Mutating a minibinder against a HigA family antidote protein

The target is a bacterial addiction module antidote protein of the HigA family.

Target sequence: MRIPSKRPPTHPGEILLKDFLEPLNLSQSDLANAIHVSYQRINELVNEKRGVTLSTALRLSKFFGNSSQFWLNLQQNWDMYHVLKEEEEELNTILQFKTNTDSGYARTSSVTGNNRSSTGANHKGKSPA

Starting minibinder: SEEEEEEEESEVEKITIKSKLERFLELMEAEGDPDPEIREAIREAIDSDADLEEMKSYAKAILEKLEDKPSSPSAVSFRERMLQFIKDLQ

Modelled complex:
Amino acid sequence: MRIPSKRPPTHPGEILLKDFLEPLNLSQSDLANAIHVSYQRINELVNEKRGVTLSTALRLSKFFGNSSQFWLNLQQNWDMYHVLKEEEEELNTILQFKTNTDSGYARTSSVTGNNRSSTGANHKGKSPA
Amino acid sequence: SEEEEEEEESEVEKITIKSKLERFLELMEAEGDPDPEIREAIREAIDSDADLEEMKSYAKAILEKLEDKPSSPSAVSFRERMLQFIKDLQ
């Protein structure tokens, strides 16, 4: 049987199951109780029906002692892959912004920076730009 | 024959090593590990067309780099599992 040449990153739920729960001999119920969430929430995460939210990442990092960023990075890698795959055709139609068609001058060259200092200072309703 | 069985077992073991290294690289990238030498060594092994003996040589090089570095902070045990897996491979 032929293995696909492109594979998605591993879902955070599989990482949680295979690299944390199983090696530590923890059940999904043990984890749910320990981090104060429902069993269903853990089960959905492990079965890849739910992603890791910020709240879940914080609870997991507190319990396991790793960083919340670890869990968020896993989720971001998963989302990036799937969004890019699903939207590849649409994304390929988006043209990069350019200041004009005849030169390499950027839309925010040093000239536009000077305009910001001269006129933007009198204007209100915008944070510093 | 015994030679054919050894060749089949050799291929399965090679795939297993590669799969474990892919998982470790994924975990390292999620952790944001600042050690580019180890990451590059793992990536080289994964991307190679090495046979089993060459894969074991890659794994040995990775093991030496891991042992030369301090343990990660917190008790994240996946590093220790990979260290032990590579040691058992030798």

All structures and binding effects described here are computed predictions, not measurements.

The first variant is E31R. Binder Glu31, on helix 1, rests against target Phe70. When binding is assessed, the variant is predicted to bind far less strongly than the starting design, which remains the incumbent. No reliable bound arrangement emerges, so it is unclear whether the reversed charge or the longer side chain is responsible.

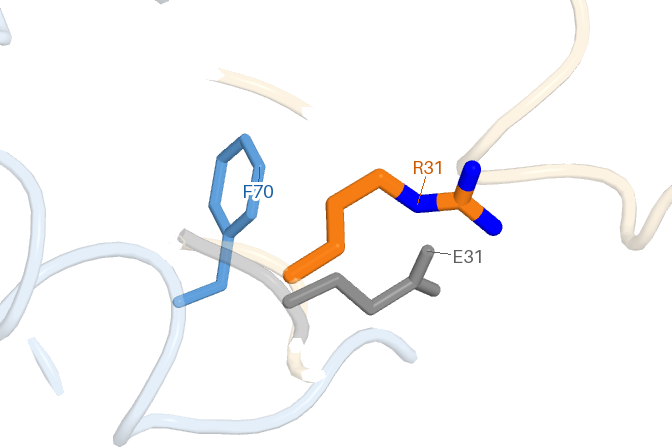
E31R beside target Phe70, with the old side chain gray, the new one orange and target residues blue. In every panel, a dashed line is a polar contact in that particular model; the text follows the consensus of the predictions, so the two can differ.

E26M replaces a helix 1 glutamate that touches target Thr10 and hydrogen bonds to both its side chain and backbone. Set against the target, the variant shows a large predicted loss in affinity. It finds no dependable placement, plausibly because methionine cannot reproduce those hydrogen bonds.

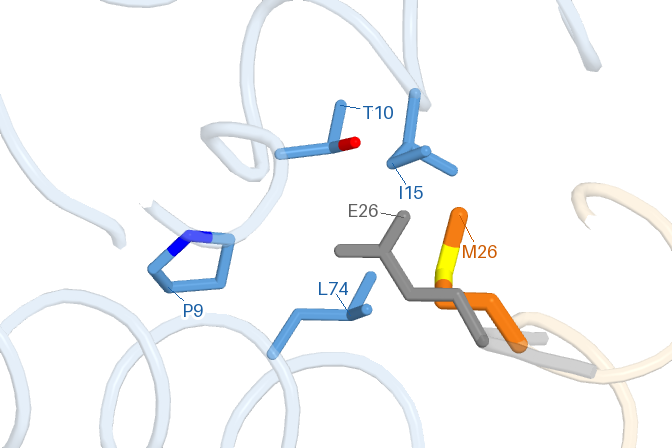
E26M with target Pro9, Thr10, Ile15 and Leu74.

L27M changes a helix 1 leucine lying against target Ile15 and Phe70. In predicted binding, it is an improvement and becomes the incumbent. Met27 keeps both contacts and also reaches target Asp19. The binder shifts, and its Arg23 trades a salt bridge to target Glu14 for contacts with target Thr10 and Lys18, despite the latter's like charge. A flexible, unbranched side chain may follow this largely hydrophobic surface better.

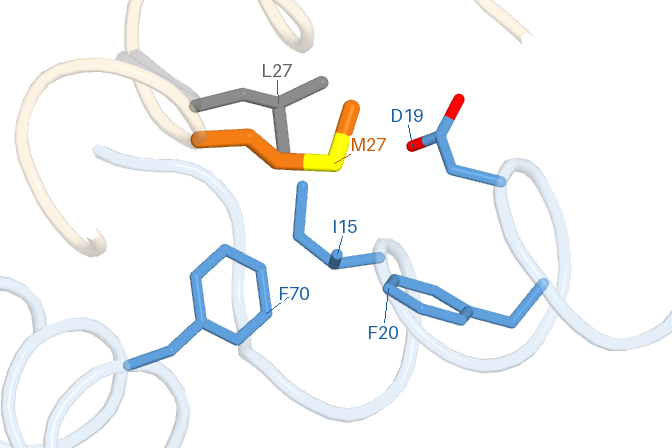
L27M with target Ile15, Asp19, Phe20 and Phe70.

K20G+M27Y alters binder Lys20, salt-bridged to target Asp19, and binder Met27, against target Ile15, Asp19 and Phe70. Once the pair is introduced, the design is expected to be a much weaker binder. No convincing complex forms. Glycine removes the charge and may loosen helix 1, while tyrosine may be too bulky; their effects cannot be separated.

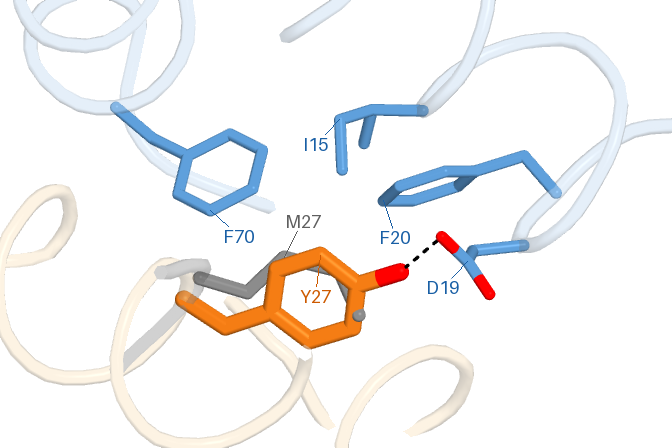
M27Y with target Ile15, Asp19, Phe20 and Phe70.

Next is E22W+A30P. Binder Glu22 forms a salt bridge with target Arg7, while binder Ala30 touches target Phe70 and Leu74 and hydrogen bonds through its backbone to target Asn73. The calculation estimates that the pair sharply diminishes binding. The binder's position becomes uncertain. Proline probably distorts the helix, though the lost salt bridge could also matter.

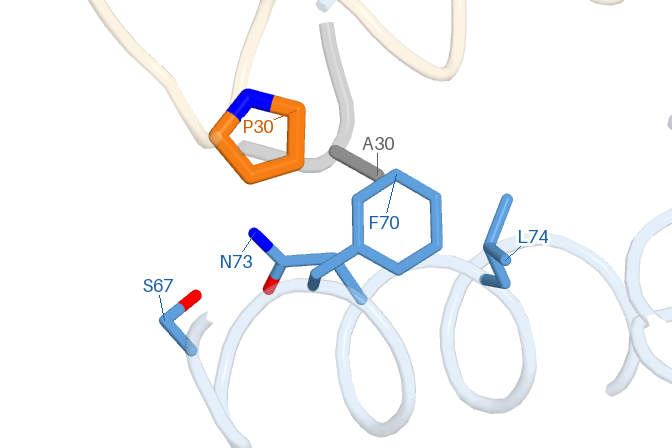
A30P with target Ser67, Phe70, Asn73 and Leu74.

E22M+R23Q replaces the same glutamate along with binder Arg23, which lies across target Thr10, Ile15 and Lys18 and pairs with target Asp19. This variant is predicted to bind far less strongly than the incumbent. It has no trustworthy bound structure, perhaps because two neutral side chains remove two salt bridges at once.

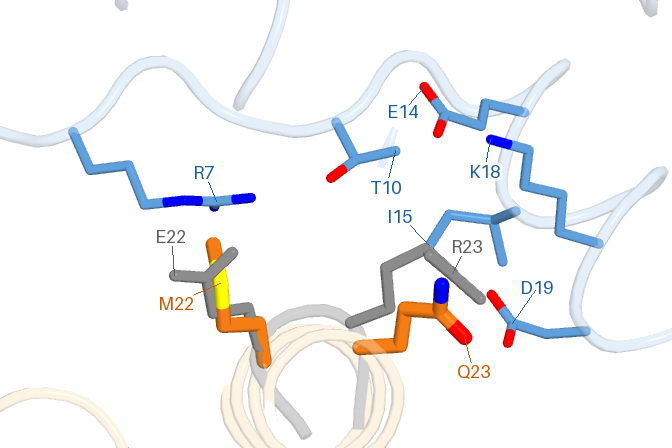
E22M+R23Q laid onto the earlier design's pose, near target Arg7, Glu14, Lys18 and Asp19.

In E26Y+S74E, binder Glu26 starts against target Pro9 and bonded to Thr10, while binder Ser74, on helix 4, only grazes target Gly65, Asn66 and Ser67. The computed result is a loss in affinity. In a shifted complex, Tyr26 touches target Pro9, Leu74 and Asn77, hydrogen bonding to the last, and Glu74 meets target Phe20. These additions apparently do not repay the lost bonds to target Thr10.

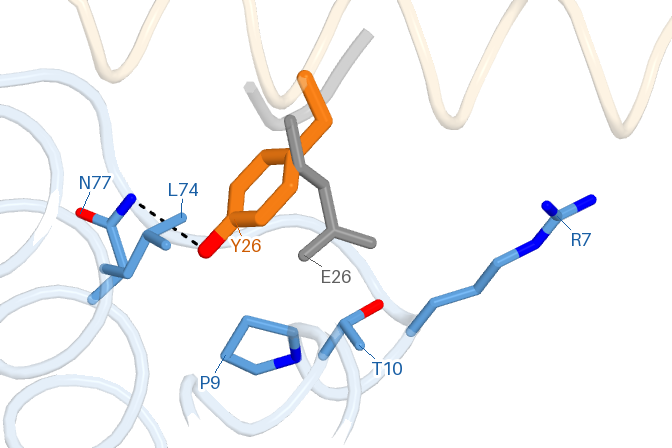
E26Y with target Arg7, Pro9, Thr10, Leu74 and Asn77.

E26Y+M27I again replaces the glutamate bonded to target Thr10, now together with the methionine on target Ile15, Asp19 and Phe70. In modelled binding, it is a large step backward. Binder Tyr26 makes the same contacts as in the previous variant, Ile27 keeps methionine's partners, and Arg23 leaves target Thr10 and Ile15. Branched isoleucine may fit less well, but S74E is also absent, so the steeper drop cannot be assigned to it alone.

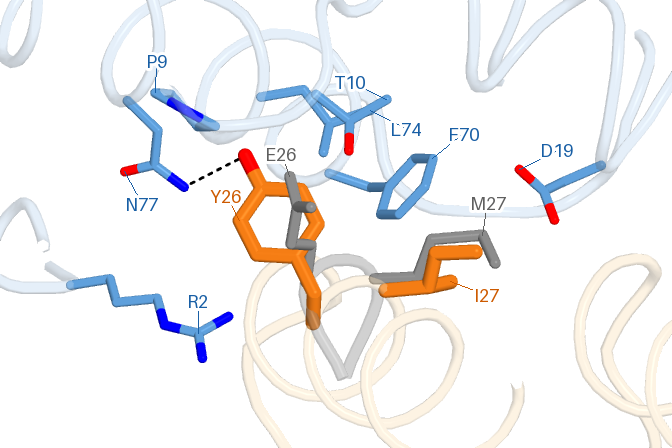
E26Y+M27I with target Pro9, Thr10, Asp19, Phe70 and Asn77.

R23M+E26P changes the binder arginine paired with target Asp19 and the glutamate bonded to target Thr10. With both introduced, the design becomes a far weaker binder in the prediction. No clear binding mode remains. Neither replacement can supply the original polar interactions, and proline may also bend helix 1.

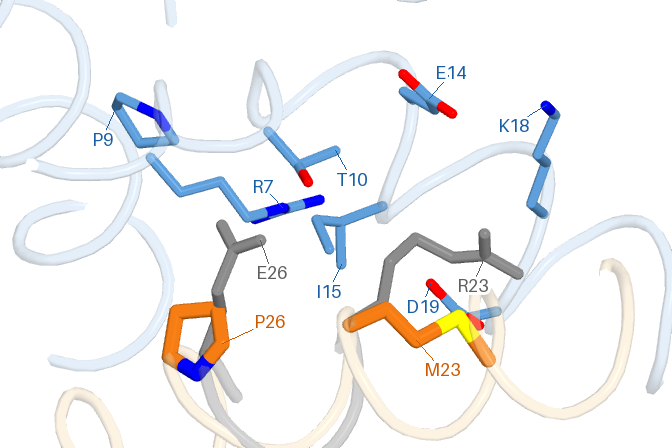
R23M+E26P laid onto the earlier design's pose, near target Pro9, Thr10, Ile15 and Asp19.

M27L+E31L alters two binder residues touching target Phe70, of which Glu31 also hydrogen bonds to target Ser67. Our model estimates that binding is greatly diminished. The binder cannot be placed with confidence. Undoing the earlier methionine gain probably contributes, as may losing the polar group at position 31.

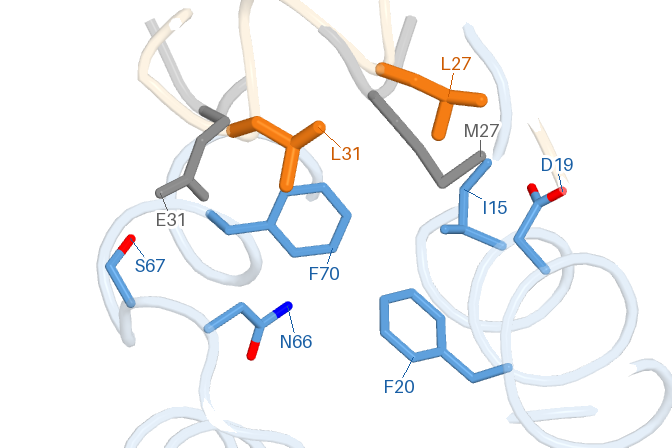
M27L+E31L with target Ile15, Asp19, Ser67 and Phe70.

K18V+R81S spans helices 1 and 4. Binder Lys18 has no lasting target contact, while binder Arg81 hydrogen bonds to the backbone of target Asp19 and touches target Phe20, Pro23 and Leu24. The variant is predicted to bind far more strongly and becomes the incumbent, with L27M retained. Val18 also has no lasting contact, and Ser81 touches only target Pro23. The binder resettles, bringing its Met27 to target Phe20 and its Pro73 to target Phe64 and Gly65, while its Phe78 leaves target Phe70. Removing the long arginine may allow better seating, but neither mutation is tested alone.

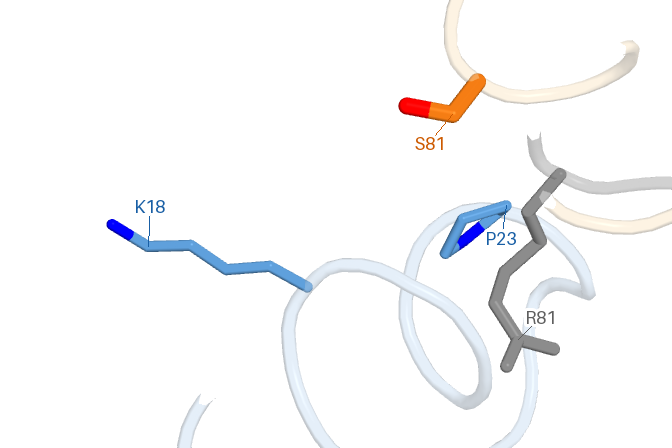
R81S near target Lys18 and Pro23, with the old binder laid onto the new pose.

E31L+P73H replaces binder Glu31, now bonded to the backbone of target Ser67 beside Phe70, and binder Pro73, against target Phe64, Gly65 and Asn66. The variant shows a large computed loss in affinity. Leu31 keeps only target Phe70, and His73 keeps only target Phe64, hydrogen bonding to its backbone. Binder Glu22 also loses its salt bridge. The single new bond seems insufficient to offset these losses.

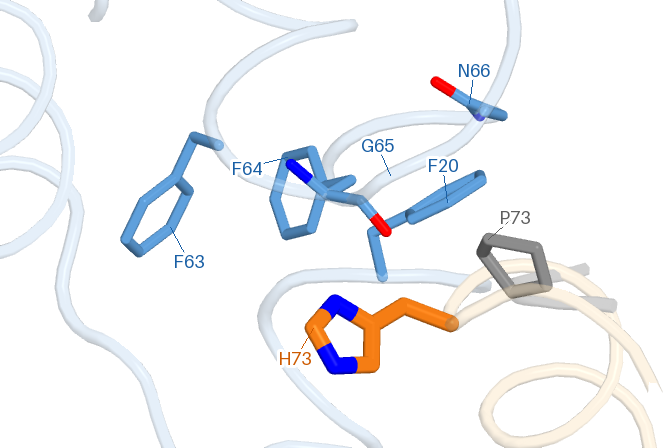
P73H with target Phe20, Phe63, Phe64, Gly65 and Asn66.

M27L alone changes the methionine that now spans target Ile15, Asp19, Phe20 and Phe70. For predicted binding, this is a long step back from the incumbent. Leu27 reaches only target Ile15 and Phe70, and binder Glu31 loses its bond to target Ser67. This supports the idea that methionine's reach and flexibility suit the site.

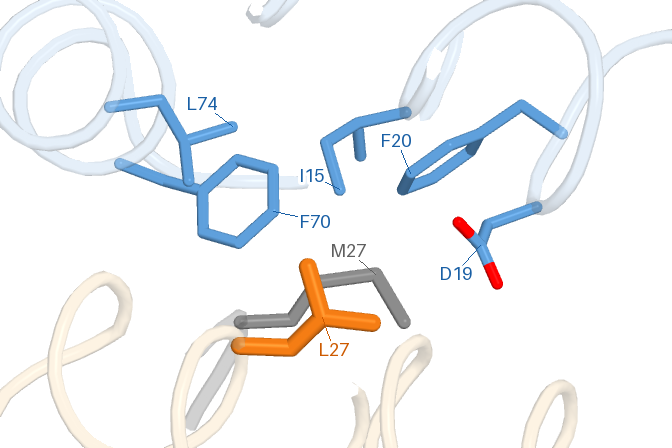
M27L with target Ile15, Asp19, Phe20, Phe70 and Leu74.

E26N puts a shorter, neutral amide in place of the glutamate at target Pro9 and Thr10. The design is expected to be neither appreciably tighter nor weaker, and the incumbent stays. Although the binder shifts, Asn26 keeps both contacts and both hydrogen bonds to target Thr10. Those bonds appear to matter more than the negative charge.

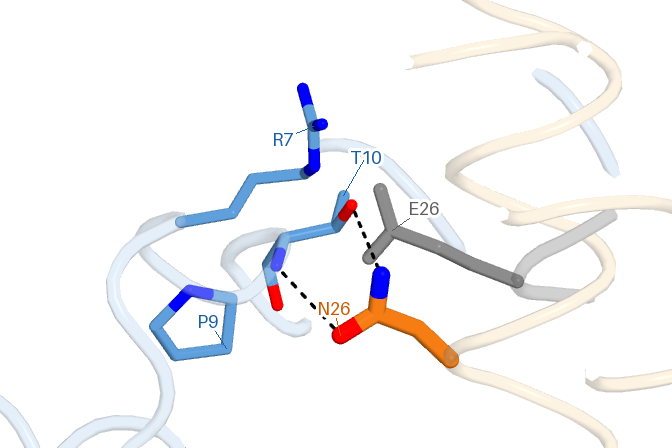
E26N with target Arg7, Pro9 and Thr10.

A30V+S81A changes binder Ala30, beside target Phe70, Asn73 and Leu74, and binder Ser81, against target Pro23. The model estimates that the pair diminishes binding. Val30 touches all three neighbours but loses the backbone hydrogen bond to target Asn73, and Ala81 makes no steady contact. Valine may crowd a closely seated helix, although either mutation could be responsible.

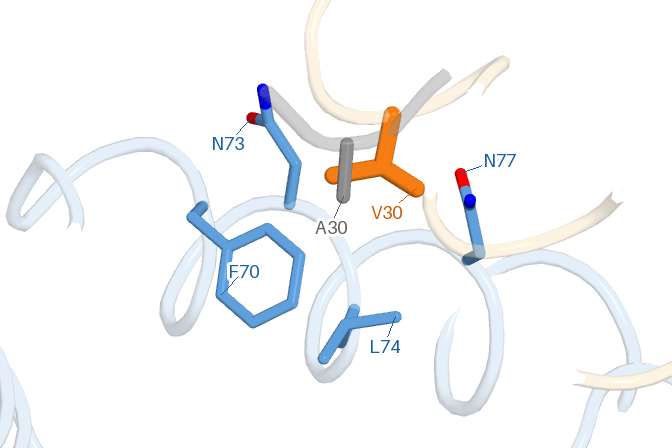
A30V with target Phe70, Asn73, Leu74 and Asn77.

E26N+E31W replaces the binder glutamates bonded to target Thr10 and Ser67, respectively. The variant is predicted to bind much less strongly than the incumbent. Asn26 keeps its bonds, while Trp31 touches target Phe70 without bonding to Ser67. Since E26N alone changes little, E31W is the likely cause. That earlier variant also loses the Ser67 bond, which points to tryptophan's bulk or hydrophobicity instead.

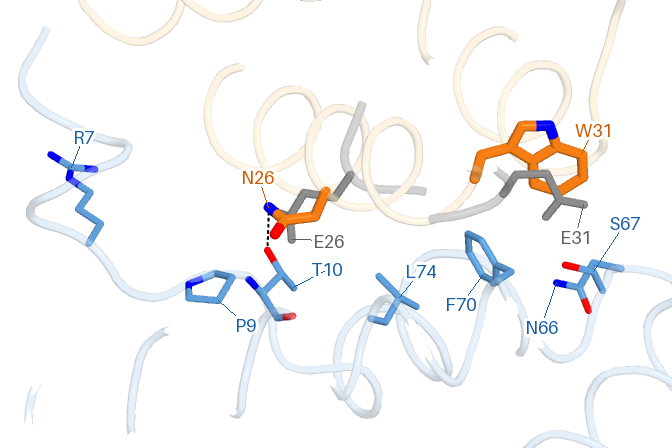
E26N+E31W with target Pro9, Thr10, Ser67 and Phe70.

In P73L+S74P, binder Pro73 starts against target Phe64, Gly65 and Asn66, and binder Ser74 just brushes target Phe20, Asn66 and Phe70. In computed binding, the pair is a step backward. Pro74 meets target Phe20, but Leu73 only skims target Leu24 and Phe64. The compact proline ring at position 73 may fit that stretch of the target better.

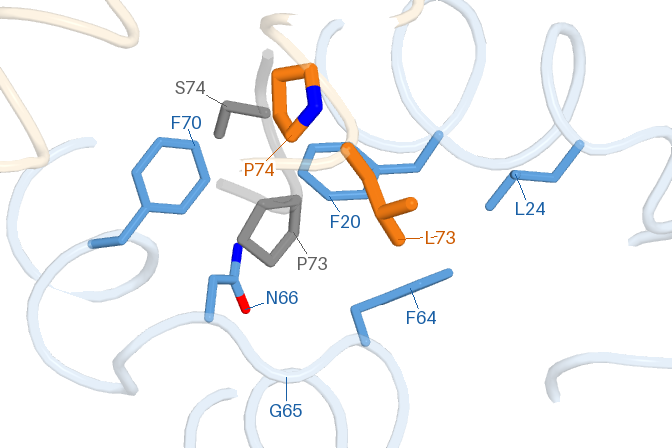
P73L+S74P with target Phe20, Leu24, Phe64, Gly65 and Asn66.

E26D+S77L shortens the binder acid at target Pro9 and Thr10 and replaces a helix 4 serine bonded to the backbone of target Asp19. With these mutations the design is predicted to become a tighter binder, and it takes over as incumbent. Asp26 keeps both bonds to target Thr10 and gains a salt bridge to target Arg7 as binder Glu22 loses its own. Leu77 settles against target Phe20, which binder Met27 releases. The relocated salt bridge, the new hydrophobic contact or both could explain the gain.

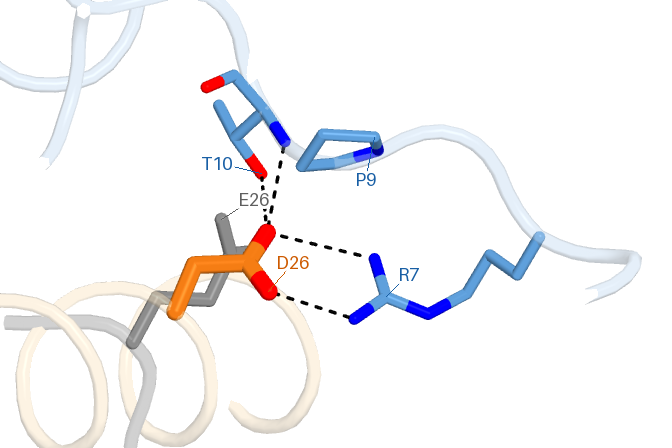
E26D with target Arg7, Pro9 and Thr10.

The best design overall carries K18V+E26D+L27M+S77L+R81S. It is predicted to bind far better than the start, with a confidently modelled interface.

Final sequence: SEEEEEEEESEVEKITIVSKLERFLDMMEAEGDPDPEIREAIREAIDSDADLEEMKSYAKAILEKLEDKPSSPSAVLFRESMLQFIKDLQ

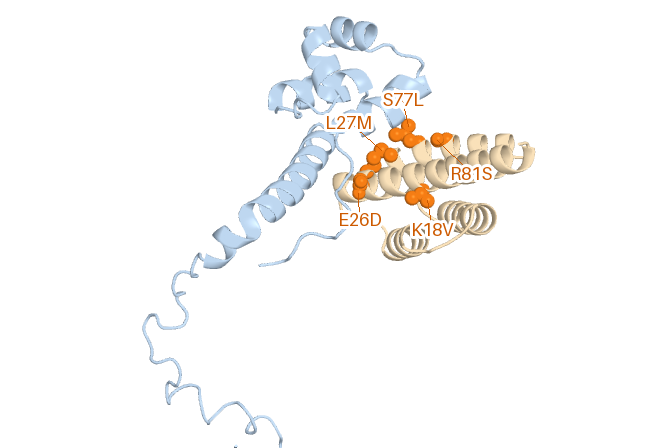
The whole final complex, with the target pale blue, the binder pale orange and side chains that differ from the start as orange spheres.

The predictions favor an interface carried mainly by binder helix 1. Position 26 needs a polar side chain that hydrogen bonds to target Thr10: glutamate and asparagine serve, and aspartate also pairs with target Arg7. Position 27 prefers methionine against target Ile15, Asp19 and Phe70. Binder Glu31 is best kept beside target Phe70. The favored design also retains Glu22 by target Arg7, Arg23 paired with target Asp19 and a small Ala30 against target Phe70, Asn73 and Leu74, though these three are only changed in double mutants.

On helix 4, the predictions favor a hydrophobic Leu77 against target Phe20, a small Ser81 and a retained Pro73, again on evidence from paired mutations. They disfavor prolines within helix 1, replacements at position 26 that abandon target Thr10, and arginine or large hydrophobic side chains at position 31.